Engineer: What surface does the binder cover?

Analyst: It lies across helices, strands and loops of EIIA 2, from the phosphoenolpyruvate-dependent sugar phosphotransferase system of Bifidobacterium. All structures and effects of sequence changes here are computed predictions, not measurements.

Engineer: The target is: MKRLMVWEPALAANDKHTLISSVAESLAQQGVVSFGEQDALVEALVAREDLGNTLIATNTAIPHATCPAVTEGAFVYVKLAEPLLDWSEGAAVDRFVFTVVPEQPSADDGEAVKRFFTSLADDAVLNVFSTGSQESVTQIFQ

Our 83-residue minibinder, the first parent sequence, is: GEEEKERFDARIERLERKVRRAAASDGDDDEIDEKLSRLFERLIEIFDEFFEENPGLFAEEFQKFSPVLTEILQERRRRRRRR

Structure prediction before any mutation:
Amino acid sequence: MKRLMVWEPALAANDKHTLISSVAESLAQQGVVSFGEQDALVEALVAREDLGNTLIATNTAIPHATCPAVTEGAFVYVKLAEPLLDWSEGAAVDRFVFTVVPEQPSADDGEAVKRFFTSLADDAVLNVFSTGSQESVTQIFQ
Amino acid sequence: GEEEKERFDARIERLERKVRRAAASDGDDDEIDEKLSRLFERLIEIFDEFFEENPGLFAEEFQKFSPVLTEILQERRRRRRRR
Repeated sequence: MKRLMVWEPALAANDKHTLISSVAESLAQQGVVSFGEQDALVEALVAREDLGNTLIATNTAIPHATCPAVTEGAFVYVKLAEPLLDWSEGAAVDRFVFTVVPEQPSADDGEAVKRFFTSLADDAVLNVFSTGSQESVTQIFQ
Repeated sequence: GEEEKERFDARIERLERKVRRAAASDGDDDEIDEKLSRLFERLIEIFDEFFEENPGLFAEEFQKFSPVLTEILQERRRRRRRR
């Protein structure tokens, strides 16, 4: 399972689709997504969000998907300097924990996904993801 | 296999109904929060058992599992904000 951190990038996305596309591009650059198949991952992430938004706090989402284009599981934490207003109605979302998973994940990737979702039952973990410093997020994002 | 998938699907559907009932309840928020916590743990356990025995069905069944899990987290958060 790969882990990436994107903290307040200088040229930040300013809408939902642009953010999702930039994450898929970053993952392709890391070898997590098959080169040239980023659009398949974008579609999978959008489709999952359309089933019901993934907000876990007023400012924080956990967008996730399985996709054949994904060759290795990955988490991407994104903290934007300015929130997106189009992620979900009535929400200003500036923090995201993206989870992308192969169609046939390894046992290690499956366990990492389970541990991540299980950890969200802990309010201390939720608070770090929703309001924590970069250092604090990095510490629990292991 | 196919029989285990059907059992898993049925268990997820039962948990989803319990989550929706708890979400609609006007009872004690602490009691409802504890019930949601137990449903969350049970959902994780069911998924873990299923994936361990059926790794090839992960993508299909994760699509069914994750909306229910997300709904639990969202409802717990809503009730905690009310306190």

What about F40A+P55R+F62M? Binder F40 touches target T118 and A121, P55 grazes target Q104, and F62 meets target H64, T66, V113 and F117.

Analyst: The variant underperforms badly in silico. R55 reaches target A107, but A40 loses steady contact and M62 keeps only target F117. Removing both rings probably leaves the interface underpacked.

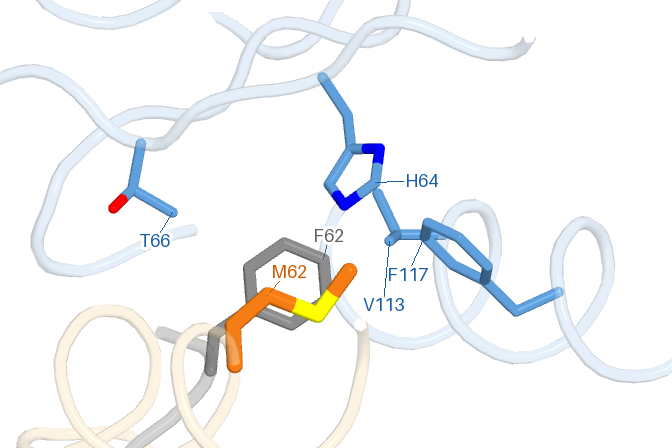
F62M beside target H64, T66, V113 and F117, with the old side chain gray, the new orange and target residues blue. These views use one predicted model apiece and draw its polar contacts as dashes; the discussion ignores those that don't recur across predictions.

Engineer: And I44K+S66M+L73I? I44 touches target K114, S66 hydrogen-bonds to target R48 and H64, and L73 meets target L120.

Analyst: It is expected to hurt. K44 moves to target T118, while M66 and I73 add nonpolar contacts. Losing serine's hydrogen bonds, or placing lysine near target K114, may outweigh that packing.

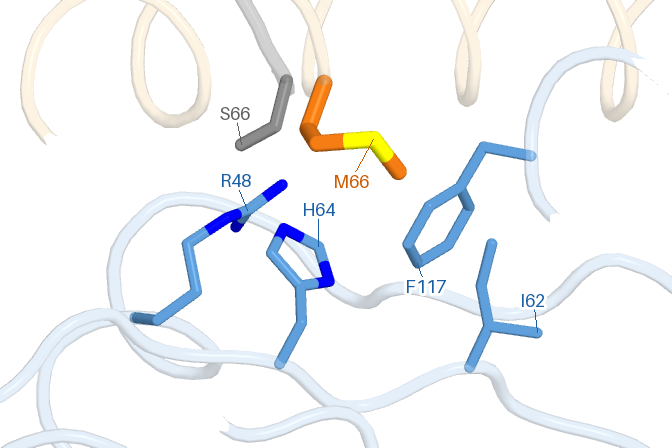
S66M with target R48, I62, H64 and F117.

Engineer: P55V+A59E+L73W also changes A59, which rests against target T66 and E103.

Analyst: That is predicted to be strongly deleterious. E59 sits near target E103, suggesting charge repulsion. W73 adds target I62, but binder G56 loses its backbone hydrogen bond to target Q104.

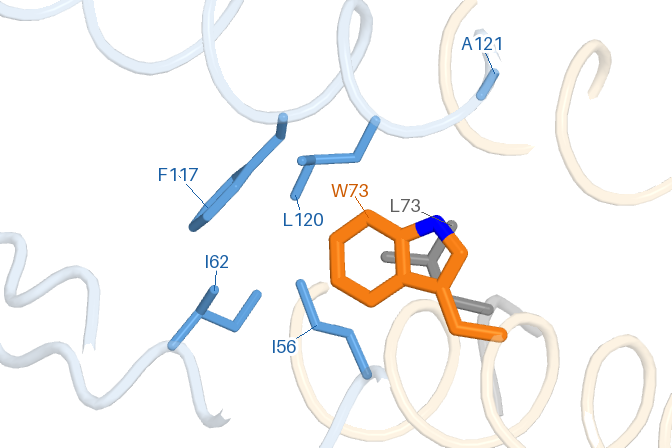
L73W among target I56, I62, F117, L120 and A121.

Engineer: How about P55Y+T70E+L73Q? T70 hydrogen-bonds to target R48 and touches target T54.

Analyst: It is expected to reduce affinity sharply. No reliable binding arrangement emerges, so there are no contacts to interpret, though glutamine plausibly suits target L120 less than leucine does.

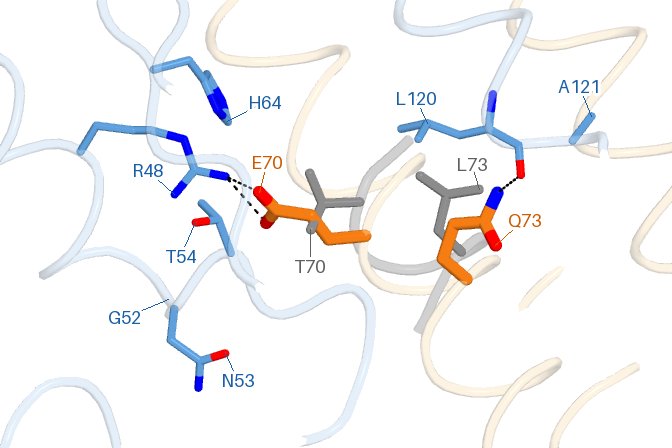
T70E+L73Q near target R48, T54, H64 and L120.

Engineer: In K5V+K18E+R76K, neither original lysine has a steady partner, while R76 hydrogen-bonds to target A121's backbone.

Analyst: The prediction is neutral. V5 and E18 stay off the interface and K76 loses the bond, which therefore seems dispensable. The parent sequence stays, as with any tie.

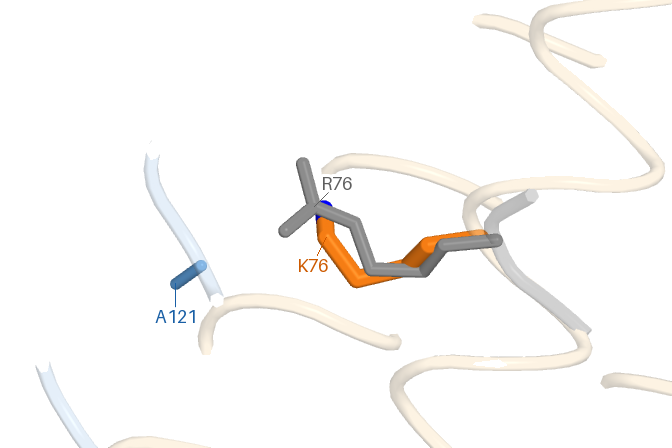
R76K beside target A121.

Engineer: What of F58E+L69N+L73F? F58 lies against target T66, V101 and P105, and L69 against target F117.

Analyst: In silico it underperforms severely, and the binder cannot be placed with confidence. Burying charged and polar groups on this largely nonpolar surface is a likely cost.

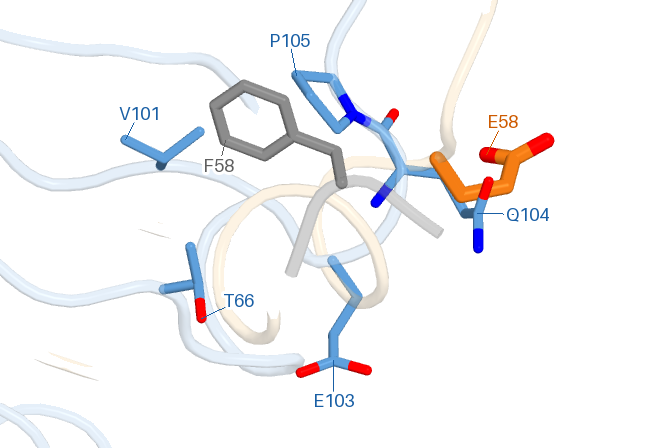
F58E laid onto the parent sequence's pose, near target T66, V101, E103 and P105.

Engineer: Consider G56E+R77A+R80Q. G56 bonds to target Q104, R77 skims target I56 and its surroundings, and R80 forms a salt bridge with target D123.

Analyst: Little change is expected. E56 and A77 only brush the target, while Q80 hydrogen-bonds to target D123, perhaps standing in for the bridge.

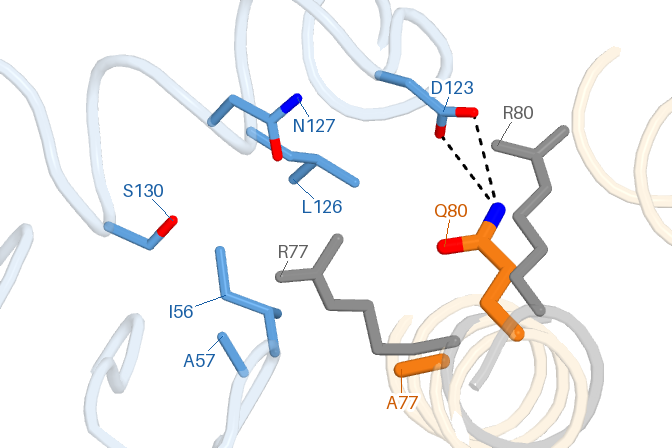
R77A+R80Q with target I56, A57, D123 and L126.

Engineer: And F58W+L69A+R77K, replacing the ring on target V101 and P105, the leucine on target F117 and that loosely engaged arginine?

Analyst: This variant outperforms in silico and becomes the parent sequence. W58 keeps phenylalanine's partners and adds target G110 and V113. A69 still touches target F117, now joined by binder F40 and F65, and K77 meets target A57. The larger ring probably fills its site better, although no replacement is isolated.

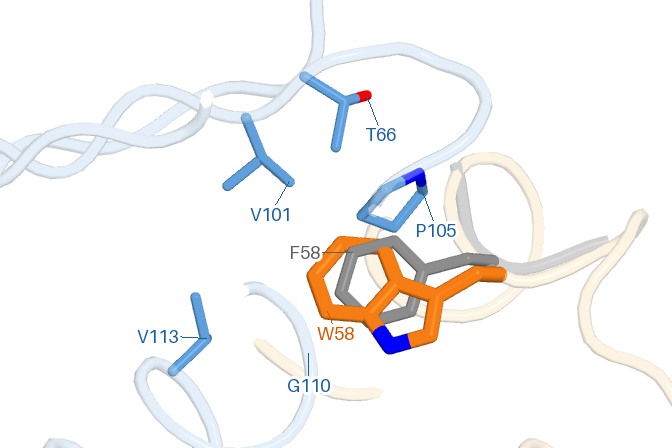
F58W against target T66, V101, P105, G110 and V113.

Engineer: What about D33K+F40Y+R76K? D33 has no steady partner, F40 touches target F117, T118 and A121, and R76 bonds to target A121.

Analyst: Predicted affinity is reduced. Yet K33 forms a salt bridge with target D123, Y40 hydrogen-bonds to target F117's backbone, and K76 keeps its bond. Packing lost at binder W58, A59 and A69 may offset those gains.

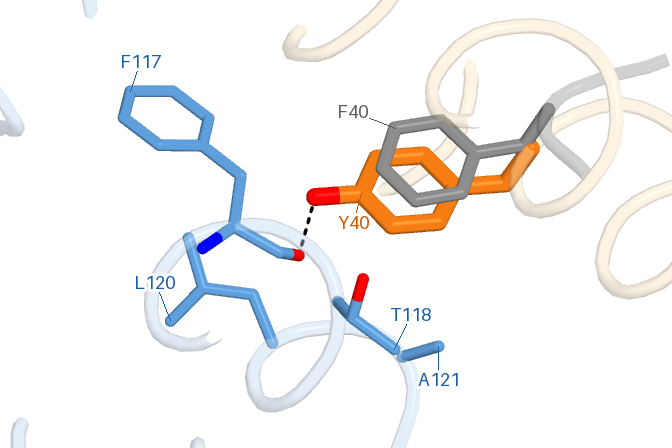
F40Y near target F117, T118, L120 and A121.

Engineer: F40Y+L57N+T70I changes the same phenylalanine, a loop leucine without steady contact, and the threonine bonded to target R48.

Analyst: It is expected to help, and all three replacements enter the parent sequence. Y40 again bonds to target F117's backbone, N57 stays free, and I70 trades the hydrogen bond for packing against target T54 and I62. Since F40Y also appears in a losing variant, isoleucine's nonpolar fit is a plausible contributor, though unproven.

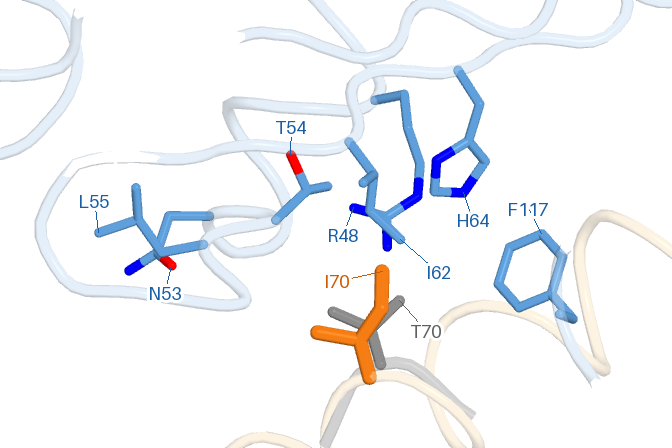
T70I with target R48, T54, I62 and H64.

Engineer: How does Y40F+A69N+L73M fare? Y40 and A69 both meet target F117, and L73 meets target L120.

Analyst: It is predicted to be highly deleterious, and the binder shifts. M73 keeps target L120, but F40 retains only target A121, and N69 hardly reaches target F117. Losing the hydroxyl and putting an amide beside that ring probably loosens the patch.

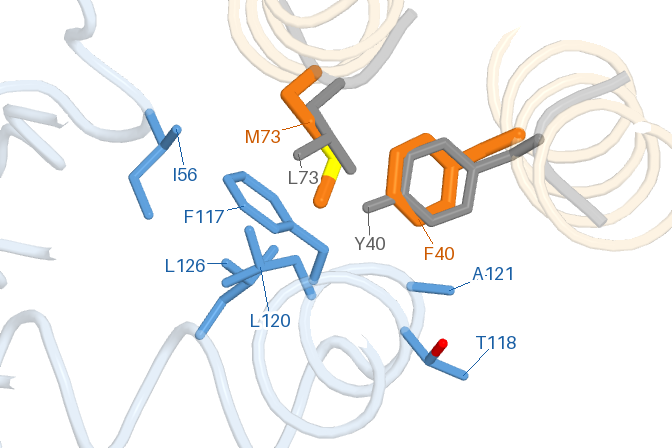
Y40F+L73M around target F117, T118, L120 and A121.

Engineer: And P55L+A59L+K77N? P55 grazes the target around P105, A59 touches target T66, E103 and P105, and K77 touches target A57.

Analyst: A large drop in affinity is expected. L55 stays marginal and N77 bonds to target I56's backbone, but L59 loses target P105 and alanine's backbone hydrogen bond to target T66. Together with A59E, this suggests little room at binder position 59.

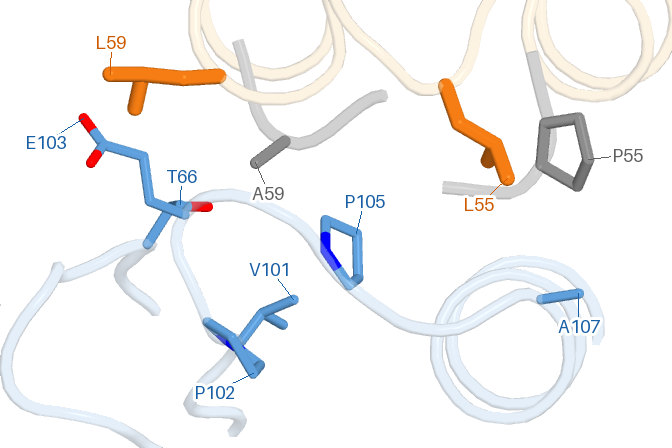
A59L+P55L near target T66, E103, P105 and A107.

Engineer: In R20E+P67I+R80Q, R20 is off the interface, P67 skims target R48, and R80 pairs with target D123.

Analyst: It performs about equally in silico. E20 stays free, I67 reaches target L51, and Q80 hydrogen-bonds to target D123, again suggesting that charge is optional there.

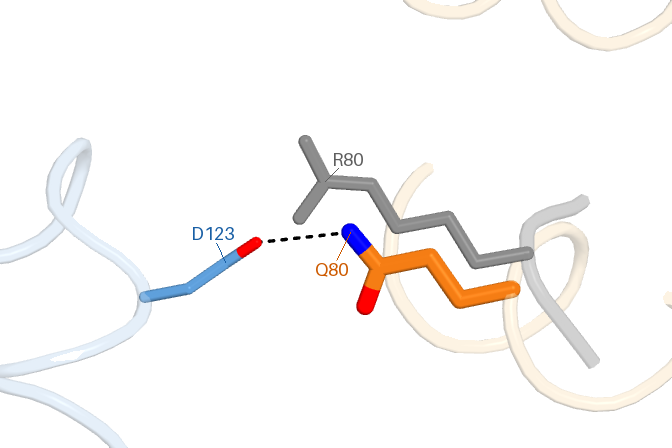
R80Q beside target D123.

Engineer: What of F47M+F62L+K77A? F47 lacks steady contact, F62 touches target H64, V101, V113 and F117, and K77 meets target A57.

Analyst: This is predicted to be neutral. L62 keeps only target F117, A77 loses contact, and M47 gains target K114. The contacts don't readily explain why so much lost packing is tolerated.

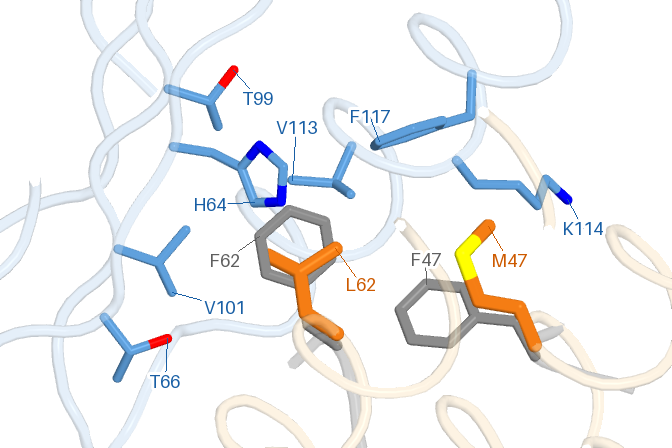
F62L+F47M with target H64, V101, V113, K114 and F117.

Engineer: Y40H+S66A+Q74F replaces residues hydrogen-bonded to the target: Y40 to its F117, S66 to its H64, and Q74 to its N53 and L55.

Analyst: Affinity is expected to hold steady. H40 preserves the backbone bond, A66 rests against target H64 and F117, and F74 against target L55 and I56. Nonpolar contact may compensate for the missing bonds.

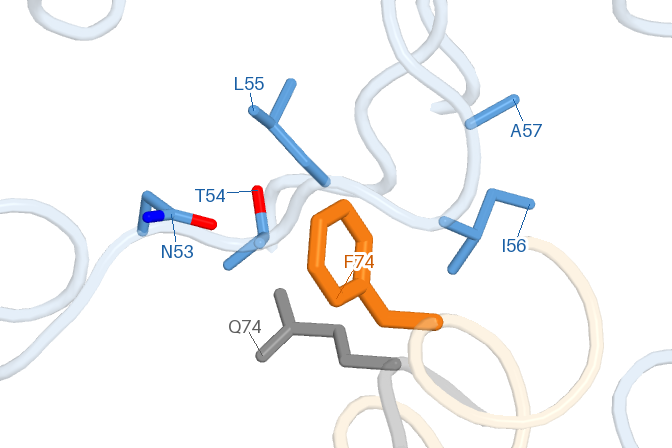
Q74F along target N53, T54, L55, I56 and A57.

Engineer: And F51W+F65M+R81Q? F51 touches target A107 and G110, F65 meets target F117, and R81 brushes target T58.

Analyst: It is expected neither to help nor to hurt. W51 adds target E111, M65 keeps target F117, and Q81 is free, so the main packing seems preserved.

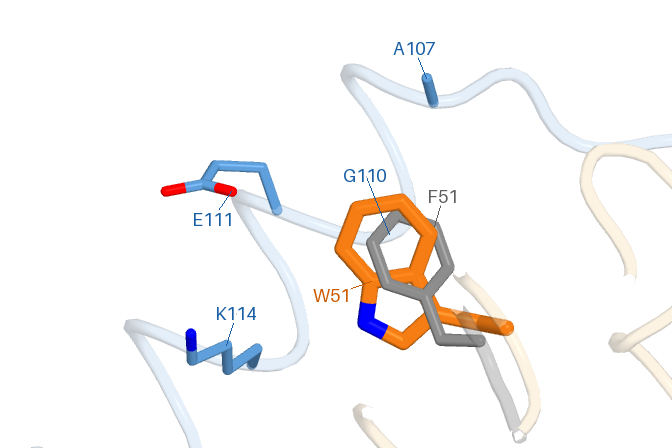
F51W beside target A107, G110, E111 and K114.

Engineer: How about Q63L+L73I+R80K, whose original residues meet target T66, L120 and D123, respectively?

Analyst: The predicted effect is neutral, although the binder shifts. L63 meets target H64, V101 and F117, I73 adds target I56, and K80 keeps the salt bridge. Contacts lost at binder I44, D48 and F51 may cancel the gains.

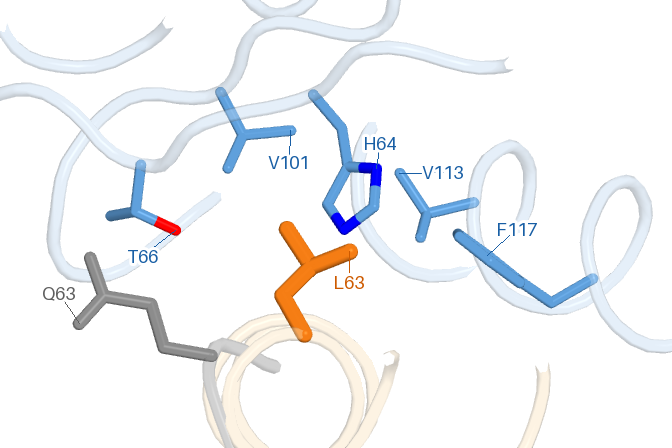
Q63L among target H64, T66, V101, V113 and F117.

Engineer: Which design is best overall?

Analyst: The one carrying F40Y+L57N+F58W+L69A+T70I+R77K far outperforms the start in silico, with a confidently predicted interface: GEEEKERFDARIERLERKVRRAAASDGDDDEIDEKLSRLYERLIEIFDEFFEENPGNWAEEFQKFSPVAIEILQERKRRRRRR

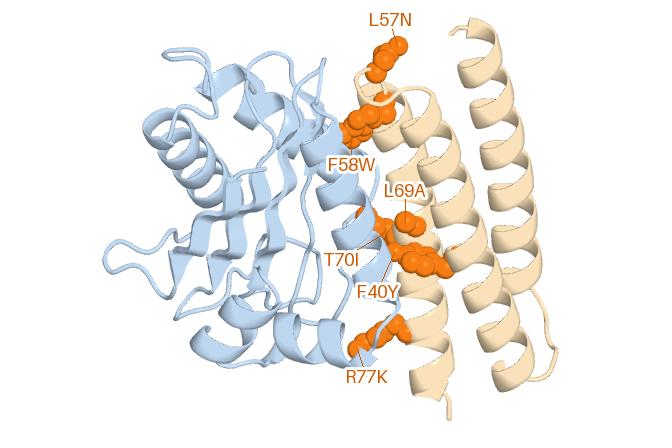
The final complex, with the target pale blue, the binder pale orange and side chains that differ from the start as orange spheres.

Engineer: What does this target want from a binder?

Analyst: The predictions favor fitted nonpolar packing, though grouped replacements leave individual credit uncertain. They favor a large aromatic at binder position 58 against target V101, P105 and V113, a small residue at 59, isoleucine at 70 against target T54 and I62, and leucine or isoleucine at 73 on target L120. Around target F117, they favor nonpolar side chains at binder positions 44, 62, 65 and 69, plus a ring at 40 that can hydrogen-bond to the target backbone.

Binder positions 74, 77 and 80 appear more tolerant. The choices to avoid are those seen in strongly underperforming variants: alanine at 40, charge at 58, bulk or acidity at 59, and polar amides at 69 or 73.